# Side-chain replacements in a minibinder against RuvX

The target surface covered here is a patchwork of helices and loops, mixing polar and charged groups with exposed hydrophobic side chains. It belongs to RuvX, a Holliday junction resolvase from Cyanophyceae, and a 90-residue minibinder lies against it with two helices. All structures and binding effects described here are computed rather than measured.

Target sequence: MTVVVKSKLASSSEAPDSDPVIVVGFDPGRDKCGLAVMDTDRKLYYHQVILADAVSTTLEEVNQAYDISVLVMGNQTTAQHWQAQVAAVLPSQVPIRQVDERFSTLEARDRYWQMYPPKGLMRWVPQSLRTIPRPLDDIAAIILIERYLTIRNP

Starting binder: NLIHDLKYMIPILTLQVMQRIPRLARRRQRHRQRWQQQQQQGQPTQQQQQQHEDEEAEDEEEELLIRRNIAGLHELTALYRALERAARAQ

The predicted pose of the binder on its target:
């Protein structure tokens, strides 16, 4: 039986008007990096913590899956090194923009609990004292995209 | 039991927060000494100045987190004492 999958039919029936404007966020680190994909309406498509060794391969996959309009990254001391490495993978017409990343770790900690509300005993513990059981580099990348979008469209 | 859990959680969290204070102080001292040494060797490079600004921002962020943690400990302790008082009155 060759019944067409419902998701394929729904995809082909969507209006082919404007494609979303894709913004990639990149939070570099020594061992682990954060990667996020959003559009200018702040819809989140993808976020993942990746090994620093996997940045080039992962960005290549993202570039094949999305028509990237801009990549956003932080402006810390290592930014020049990472910007060169990222530029080598992306098409030359994709601009790379740096944004202020100060306090992005603190903001990512707060955002984690908005995305994953606490349960049980943790509901009674003030947010600043709650333990986060994973790296937050991907959420930091989301914060960088949002900062970029806020600057462009105040 | 919430009251029991809080009774034993609060000292543990307090110790964890209090340990961060001297660690931050030592980290700030190392950053300050490196910056002073770089200034004594002539004018700092753009890269050295950017590193200094990044380190100051990181230290400021950690200090803010510690202050929020301390405020959180006060809130949690007040909750525990209120629950304990209510349980004794019942």
């Amino acid at each position: 039986m060759t019944v067409v999958v419902k998701s394929k039919l729904a995809s082909s029936s969507e209006a082919p008007d404007s494609d979303p404007v894709i913004v990639v966020g990149f939070d570099p680190g020594r061992d682990k990096c954060g990667l996020a994909v959003m559009d200018t309406d702040r819809k989140l498509y993808y976020h993942q913590v990746i090994l620093a060794d996997a940045v080039s391969t992962t960005l290549e996959e993202v570039n094949q899956a999305y028509d990237i309009s801009v990549l956003v990254m932080g402006n810390q001391t290592t930014a020049q090194h990472w910007q060169a490495q990222v530029a080598a993978v992306l098409p030359s017409q994709v601009p790379i923009r740096q944004v202020d990343e100060r306090f992005s770790t603190l903001e990512a900690r707060d955002r984690y609990w908005q995305m994953y509300p606490p349960k049980g005993l943790m509901r009674w513990v003030p947010q600043s004292l709650r333990t986060i059981p994973r790296p937050l580099d991907d959420i930091a990348a989301i914060i960088l995209i949002e900062r970029y979008l806020t600057i462009r469209n105040p | 039991n919430l009251i029991h859990d809080l009774k034993y959680m609060i000292p543990i969290l307090t110790l964890q927060v209090m340990q961060r204070i001297p660690r931050l102080a030592r980290r700030r001292q190392r950053h300050r000494q490196r910056w002073q040494q770089q200034q004594q060797q002539g004018q700092p490079t753009q890269q050295q100045q950017q590193q200094h600004e990044d380190e100051e921002a990181e230290d400021e962020e950690e200090e803010l987190l510690i202050r929020r943690n301390i405020a959180g400990l006060h809130e949690l302790t007040a909750l525990y004492r209120a629950l304990e008082r209510a349980a004794r009155a019942q």

Each candidate makes one replacement in the binder and is compared with the reference, the best design so far. The starting binder is the first reference.

## Alanine in place of Glu53

Glu53, in the binder's second helix, has no lasting contact with the target. With alanine there, computed binding is about the same, and the reference stays. Alanine makes no steady contact either, so this position seems to lie outside the interface.

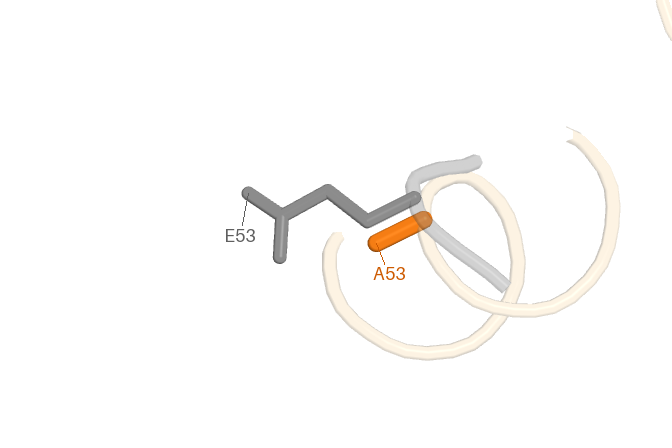
Alanine in place of Glu53, with the old side chain gray and the new one orange; target residues, blue in these close-ups, are too distant to be drawn. Throughout, dashed lines are the polar contacts of just the one model drawn; some don't hold up in repeat predictions, and the text doesn't count them.

## Glutamate in place of Gly72

Gly72, in the second helix, only grazes the target's Pro126, Ser128 and Leu129. Computed binding goes down sharply with glutamate, and the candidate is dropped.

Glu72 presses against all three residues, and both it and the binder's Asn69 gain hydrogen bonds to Ser128. Meanwhile, the backbone of the binder's Arg68 loses its bond to that serine. Added contacts need not help: a long, charged side chain probably crowds a close approach that glycine allows.

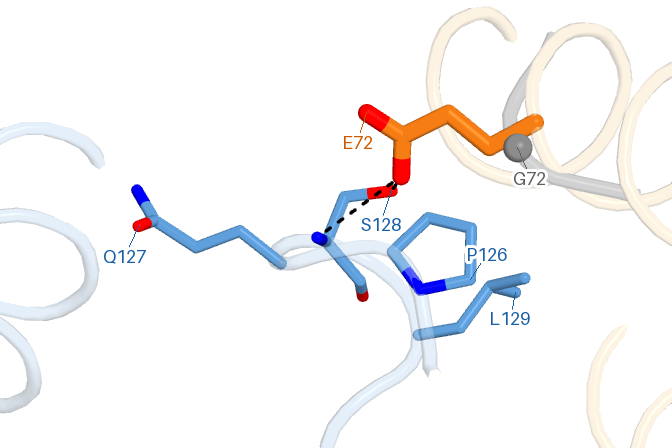
Glutamate in place of Gly72, with target residues Pro126, Gln127, Ser128 and Leu129.

## Arginine in place of Gln16

Gln16 sits in the first helix, with no persistent target contact. Arginine makes computed binding go up, and this candidate becomes the reference.

Arg16 hydrogen-bonds to the target's Thr131, which its greater length presumably brings within reach. Along the same helix, Met9 now meets the target's Met122, and Leu13 the target's Leu129.

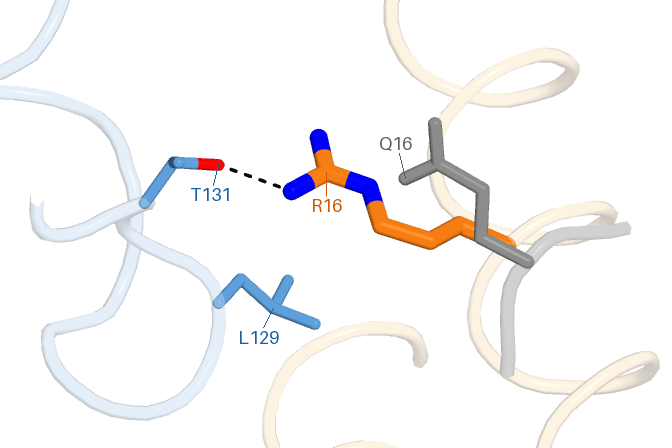
Arginine in place of Gln16, with target residues Leu129 and Thr131.

## Isoleucine in place of Glu61

Glu61, in the second helix, rests against the target's Phe103, Thr105 and Leu106 and hydrogen-bonds to the backbone of the latter two. With isoleucine, computed binding goes down, so glutamate stays.

Ile61 touches only Phe103. The binder's Asp54 also loses a bond to the target's Thr77 backbone, and Leu64 loses contact with Leu106. Thr105 and Leu106 lie at the start of a target helix, where exposed backbone NH groups suit a carboxylate. Isoleucine cannot accept their hydrogen bonds, which likely explains the decline.

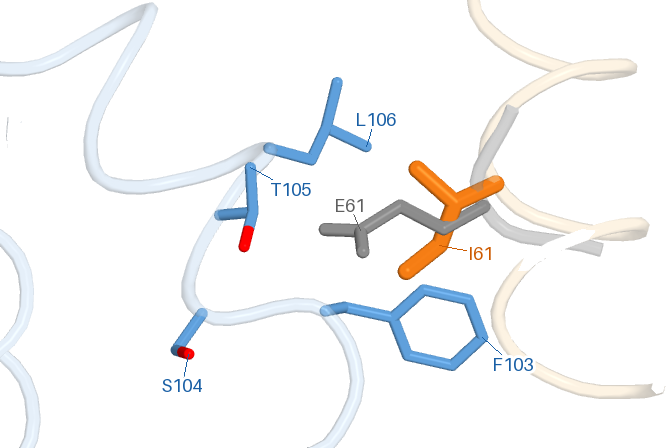
Isoleucine in place of Glu61, with target residues Phe103, Ser104, Thr105 and Leu106.

## Asparagine in place of Asp5

Asp5, in the first helix, leans on the target's Leu121. Asparagine leaves computed binding roughly level and is not adopted. It keeps that contact, suggesting the charge is dispensable. The binder's Met9, Leu13 and Leu79 each lose a hydrophobic contact at no evident cost.

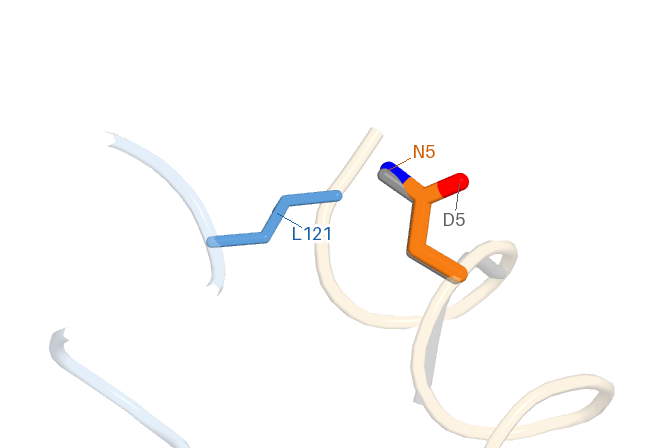
Asparagine in place of Asp5, with target residue Leu121.

## Alanine in place of Leu73

Leu73, in the second helix, lies against the target's Leu129. Computed binding hardly moves with alanine, and the reference is unchanged. Ala73 only just reaches Leu129, so the leucine pairing apparently contributes little.

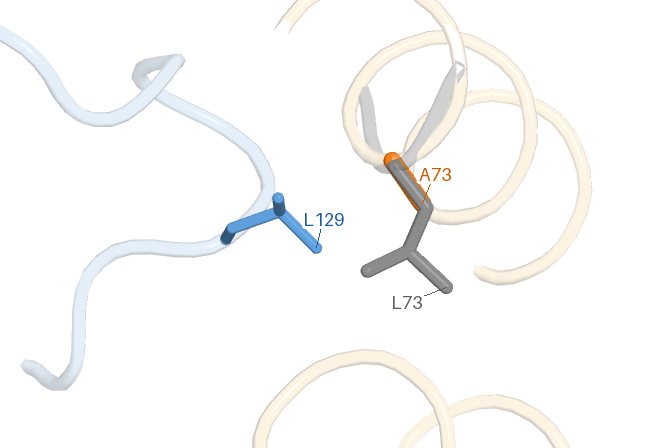
Alanine in place of Leu73, with target residue Leu129.

## Alanine in place of Arg68

From the second helix, Arg68 forms a salt bridge with the target's Asp110, while its backbone hydrogen-bonds to the target's Ser128. Computed binding goes down with alanine, and arginine is retained. The backbone bond survives, pointing to the lost charge pair as the likely cause.

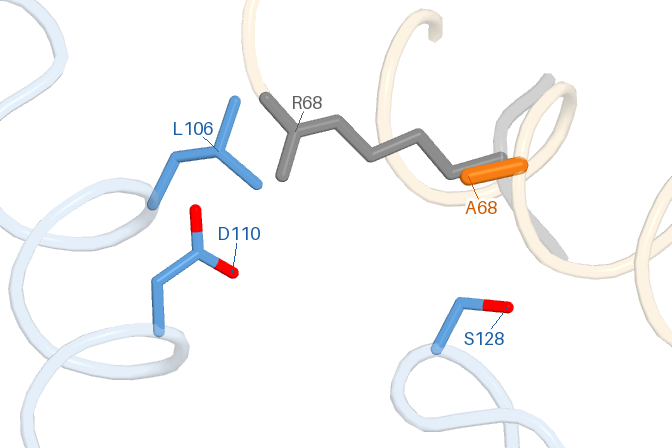
Alanine in place of Arg68, with target residues Leu106, Asp110 and Ser128.

## Tyrosine in place of Glu61

Glu61 again starts out touching the target's Phe103 and bonded to the backbone of Thr105 and Leu106. Tyrosine sends computed binding down and is set aside.

The ring touches Thr105 and Leu106 but makes neither hydrogen bond and loses Phe103. The target contacts gained along with Arg16 also disappear. Isoleucine and tyrosine pack differently yet both forfeit the backbone bonds, strengthening the inference that those bonds matter.

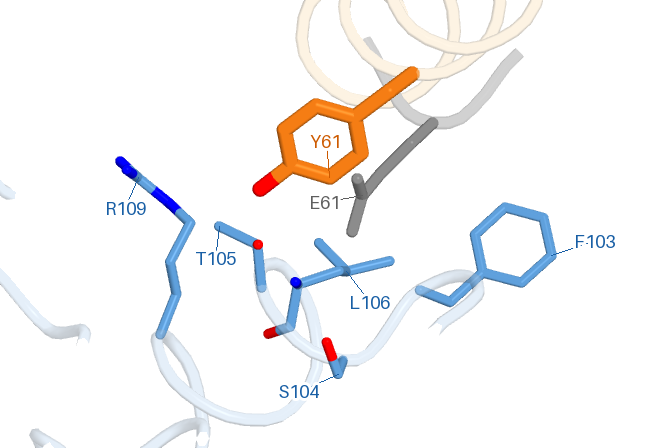
Tyrosine in place of Glu61, with target residues Phe103, Ser104, Thr105, Leu106 and Arg109.

## Arginine in place of Glu60

Glu60, in the second helix, sits against the target's Phe103. When arginine takes over, computed binding goes down, and the reference stands. Arg60 finds no steady partner. The lost packing may be responsible, and a positive charge may also be unwelcome near the target's Arg102.

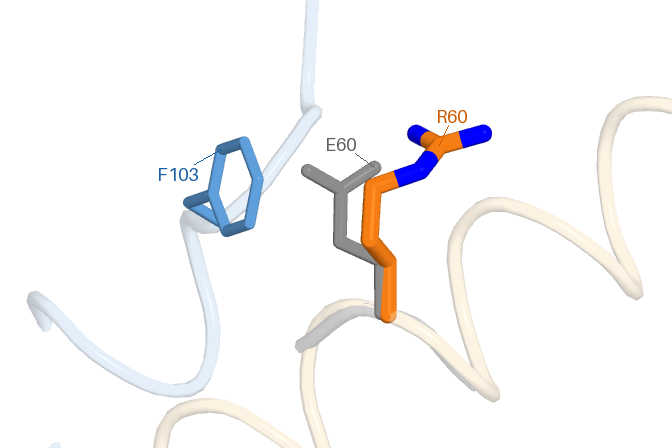
Arginine in place of Glu60, with target residue Phe103.

## Valine in place of Glu75

Glu75, in the second helix, merely brushes the target's Pro126. Valine brings no clear change in computed binding and is not kept. It settles against the proline, while the binder's Met9 loses the target's Met122. These small changes may cancel, or neither may matter much.

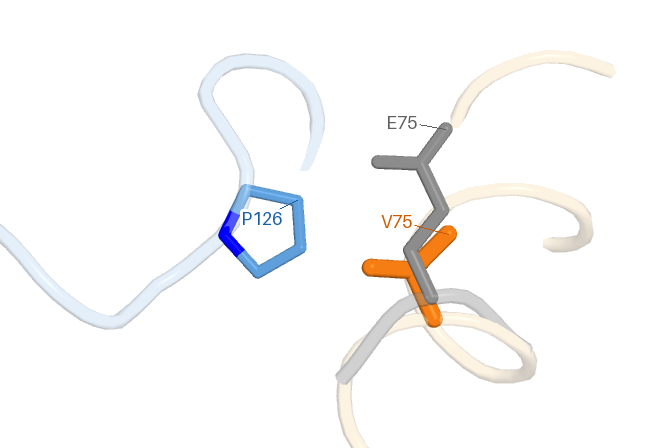
Valine in place of Glu75, with target residue Pro126.

## Phenylalanine in place of Leu65

Leu65, in the second helix, contacts the target's Leu106 and Arg109. With phenylalanine, computed binding goes up, giving a new reference that also carries Arg16.

The partners are unchanged, so the contacts alone do not explain the gain. A broad aromatic ring may cover the leucine and the arginine's long side chain more fully.

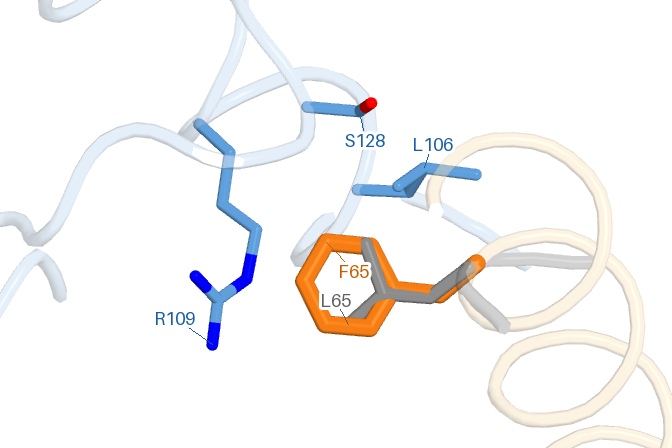
Phenylalanine in place of Leu65, with target residues Leu106, Arg109 and Ser128.

## Glutamate in place of Asp5

Asp5 still touches the target's Leu121. Computed binding holds steady with glutamate, so aspartate remains. Glu5 keeps the contact, although the binder's Asp54 no longer rests on the target's Gln76. Position 5 appears to tolerate modest changes in length as well as charge.

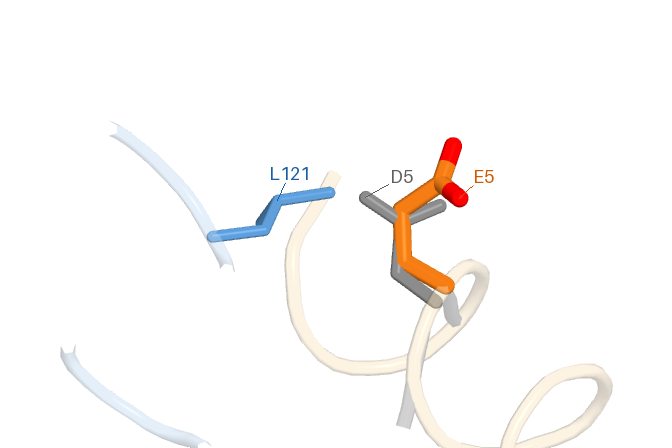
Glutamate in place of Asp5, with target residue Leu121.

## Serine in place of Asn1

Asn1, in the loop at the binder's N-terminus, has no regular target contact. Serine leaves computed binding essentially unchanged and is not carried forward. It too stays clear of the target, which probably accounts for the result.

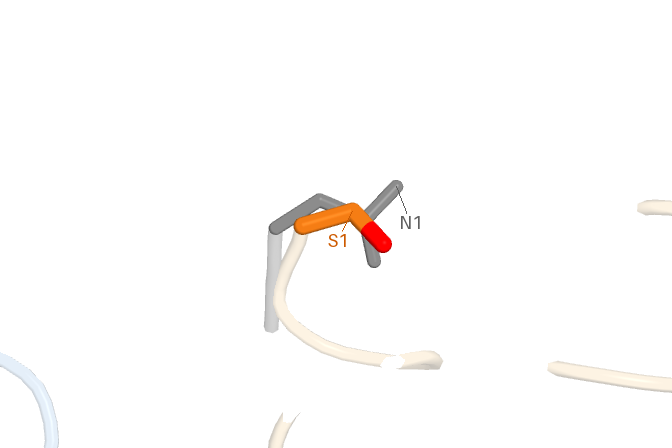
Serine in place of Asn1, with no target residue close enough to draw.

## Isoleucine in place of Met9

Met9, in the first helix, lies against the target's Leu121 and Val125. With isoleucine, computed binding is much as before, and methionine stays. The shorter, branched side chain only skims both residues, suggesting that snug packing here is optional.

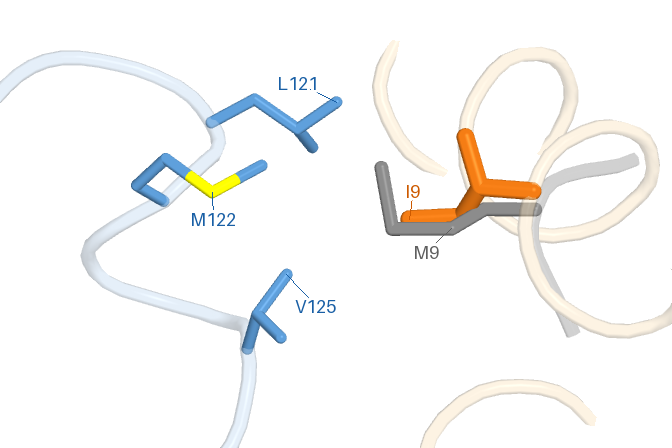
Isoleucine in place of Met9, with target residues Leu121, Met122 and Val125.

## Glutamine in place of Asn69

Asn69, in the second helix, touches the target's Leu129. Computed binding goes up with glutamine, and the candidate becomes the reference.

Gln69 keeps Leu129, adds contact with the target's Ser128 and hydrogen-bonds to that serine's backbone. The binder's Phe65 now reaches Ser128 too. One extra methylene plausibly lets the amide meet the backbone without strain.

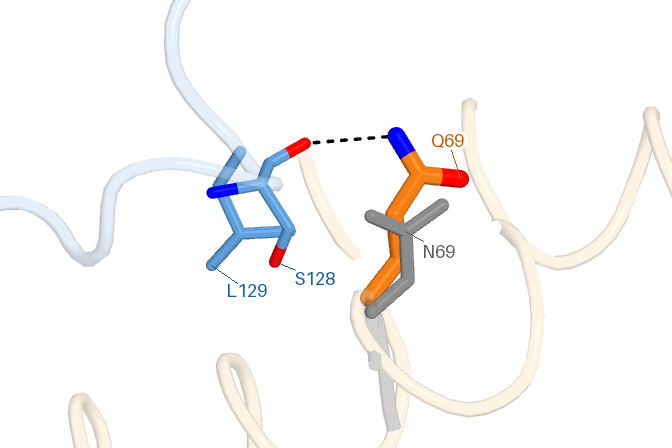
Glutamine in place of Asn69, with target residues Ser128 and Leu129.

## What this surface asks of a binder

The best design combines Arg16, Phe65 and Gln69. Its computed binding goes up by a large margin over the start, and its interface is predicted with confidence.

Final binder: NLIHDLKYMIPILTLRVMQRIPRLARRRQRHRQRWQQQQQQGQPTQQQQQQHEDEEAEDEEEELFIRRQIAGLHELTALYRALERAARAQ

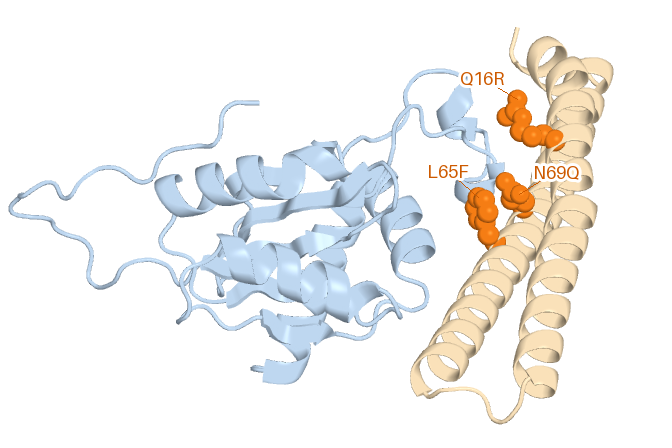
The whole final complex, with the target pale blue, the binder pale orange and side chains that differ from the start as orange spheres.

The predictions favor an interface carried mainly by the binder's second helix. They favor glutamate at 60 against the target's Phe103, a carboxylate at 61 for the backbone of Thr105 and Leu106, and an aromatic ring at 65 over Leu106 and Arg109. Arginine at 68 pairs with the target's Asp110, and glutamine at 69 bonds to the Ser128 backbone. On the first helix, a long hydrogen-bond donor at 16 suits the target's Thr131.

Binder positions 1, 5, 9, 53, 73 and 75 tolerate the replacements tried. The predictions argue against bulky hydrophobic or aromatic groups at 61, charge reversal at 60 and removal of the salt bridge at 68. Above all, they favor keeping glycine at 72 and avoiding a long, charged side chain so close to the target.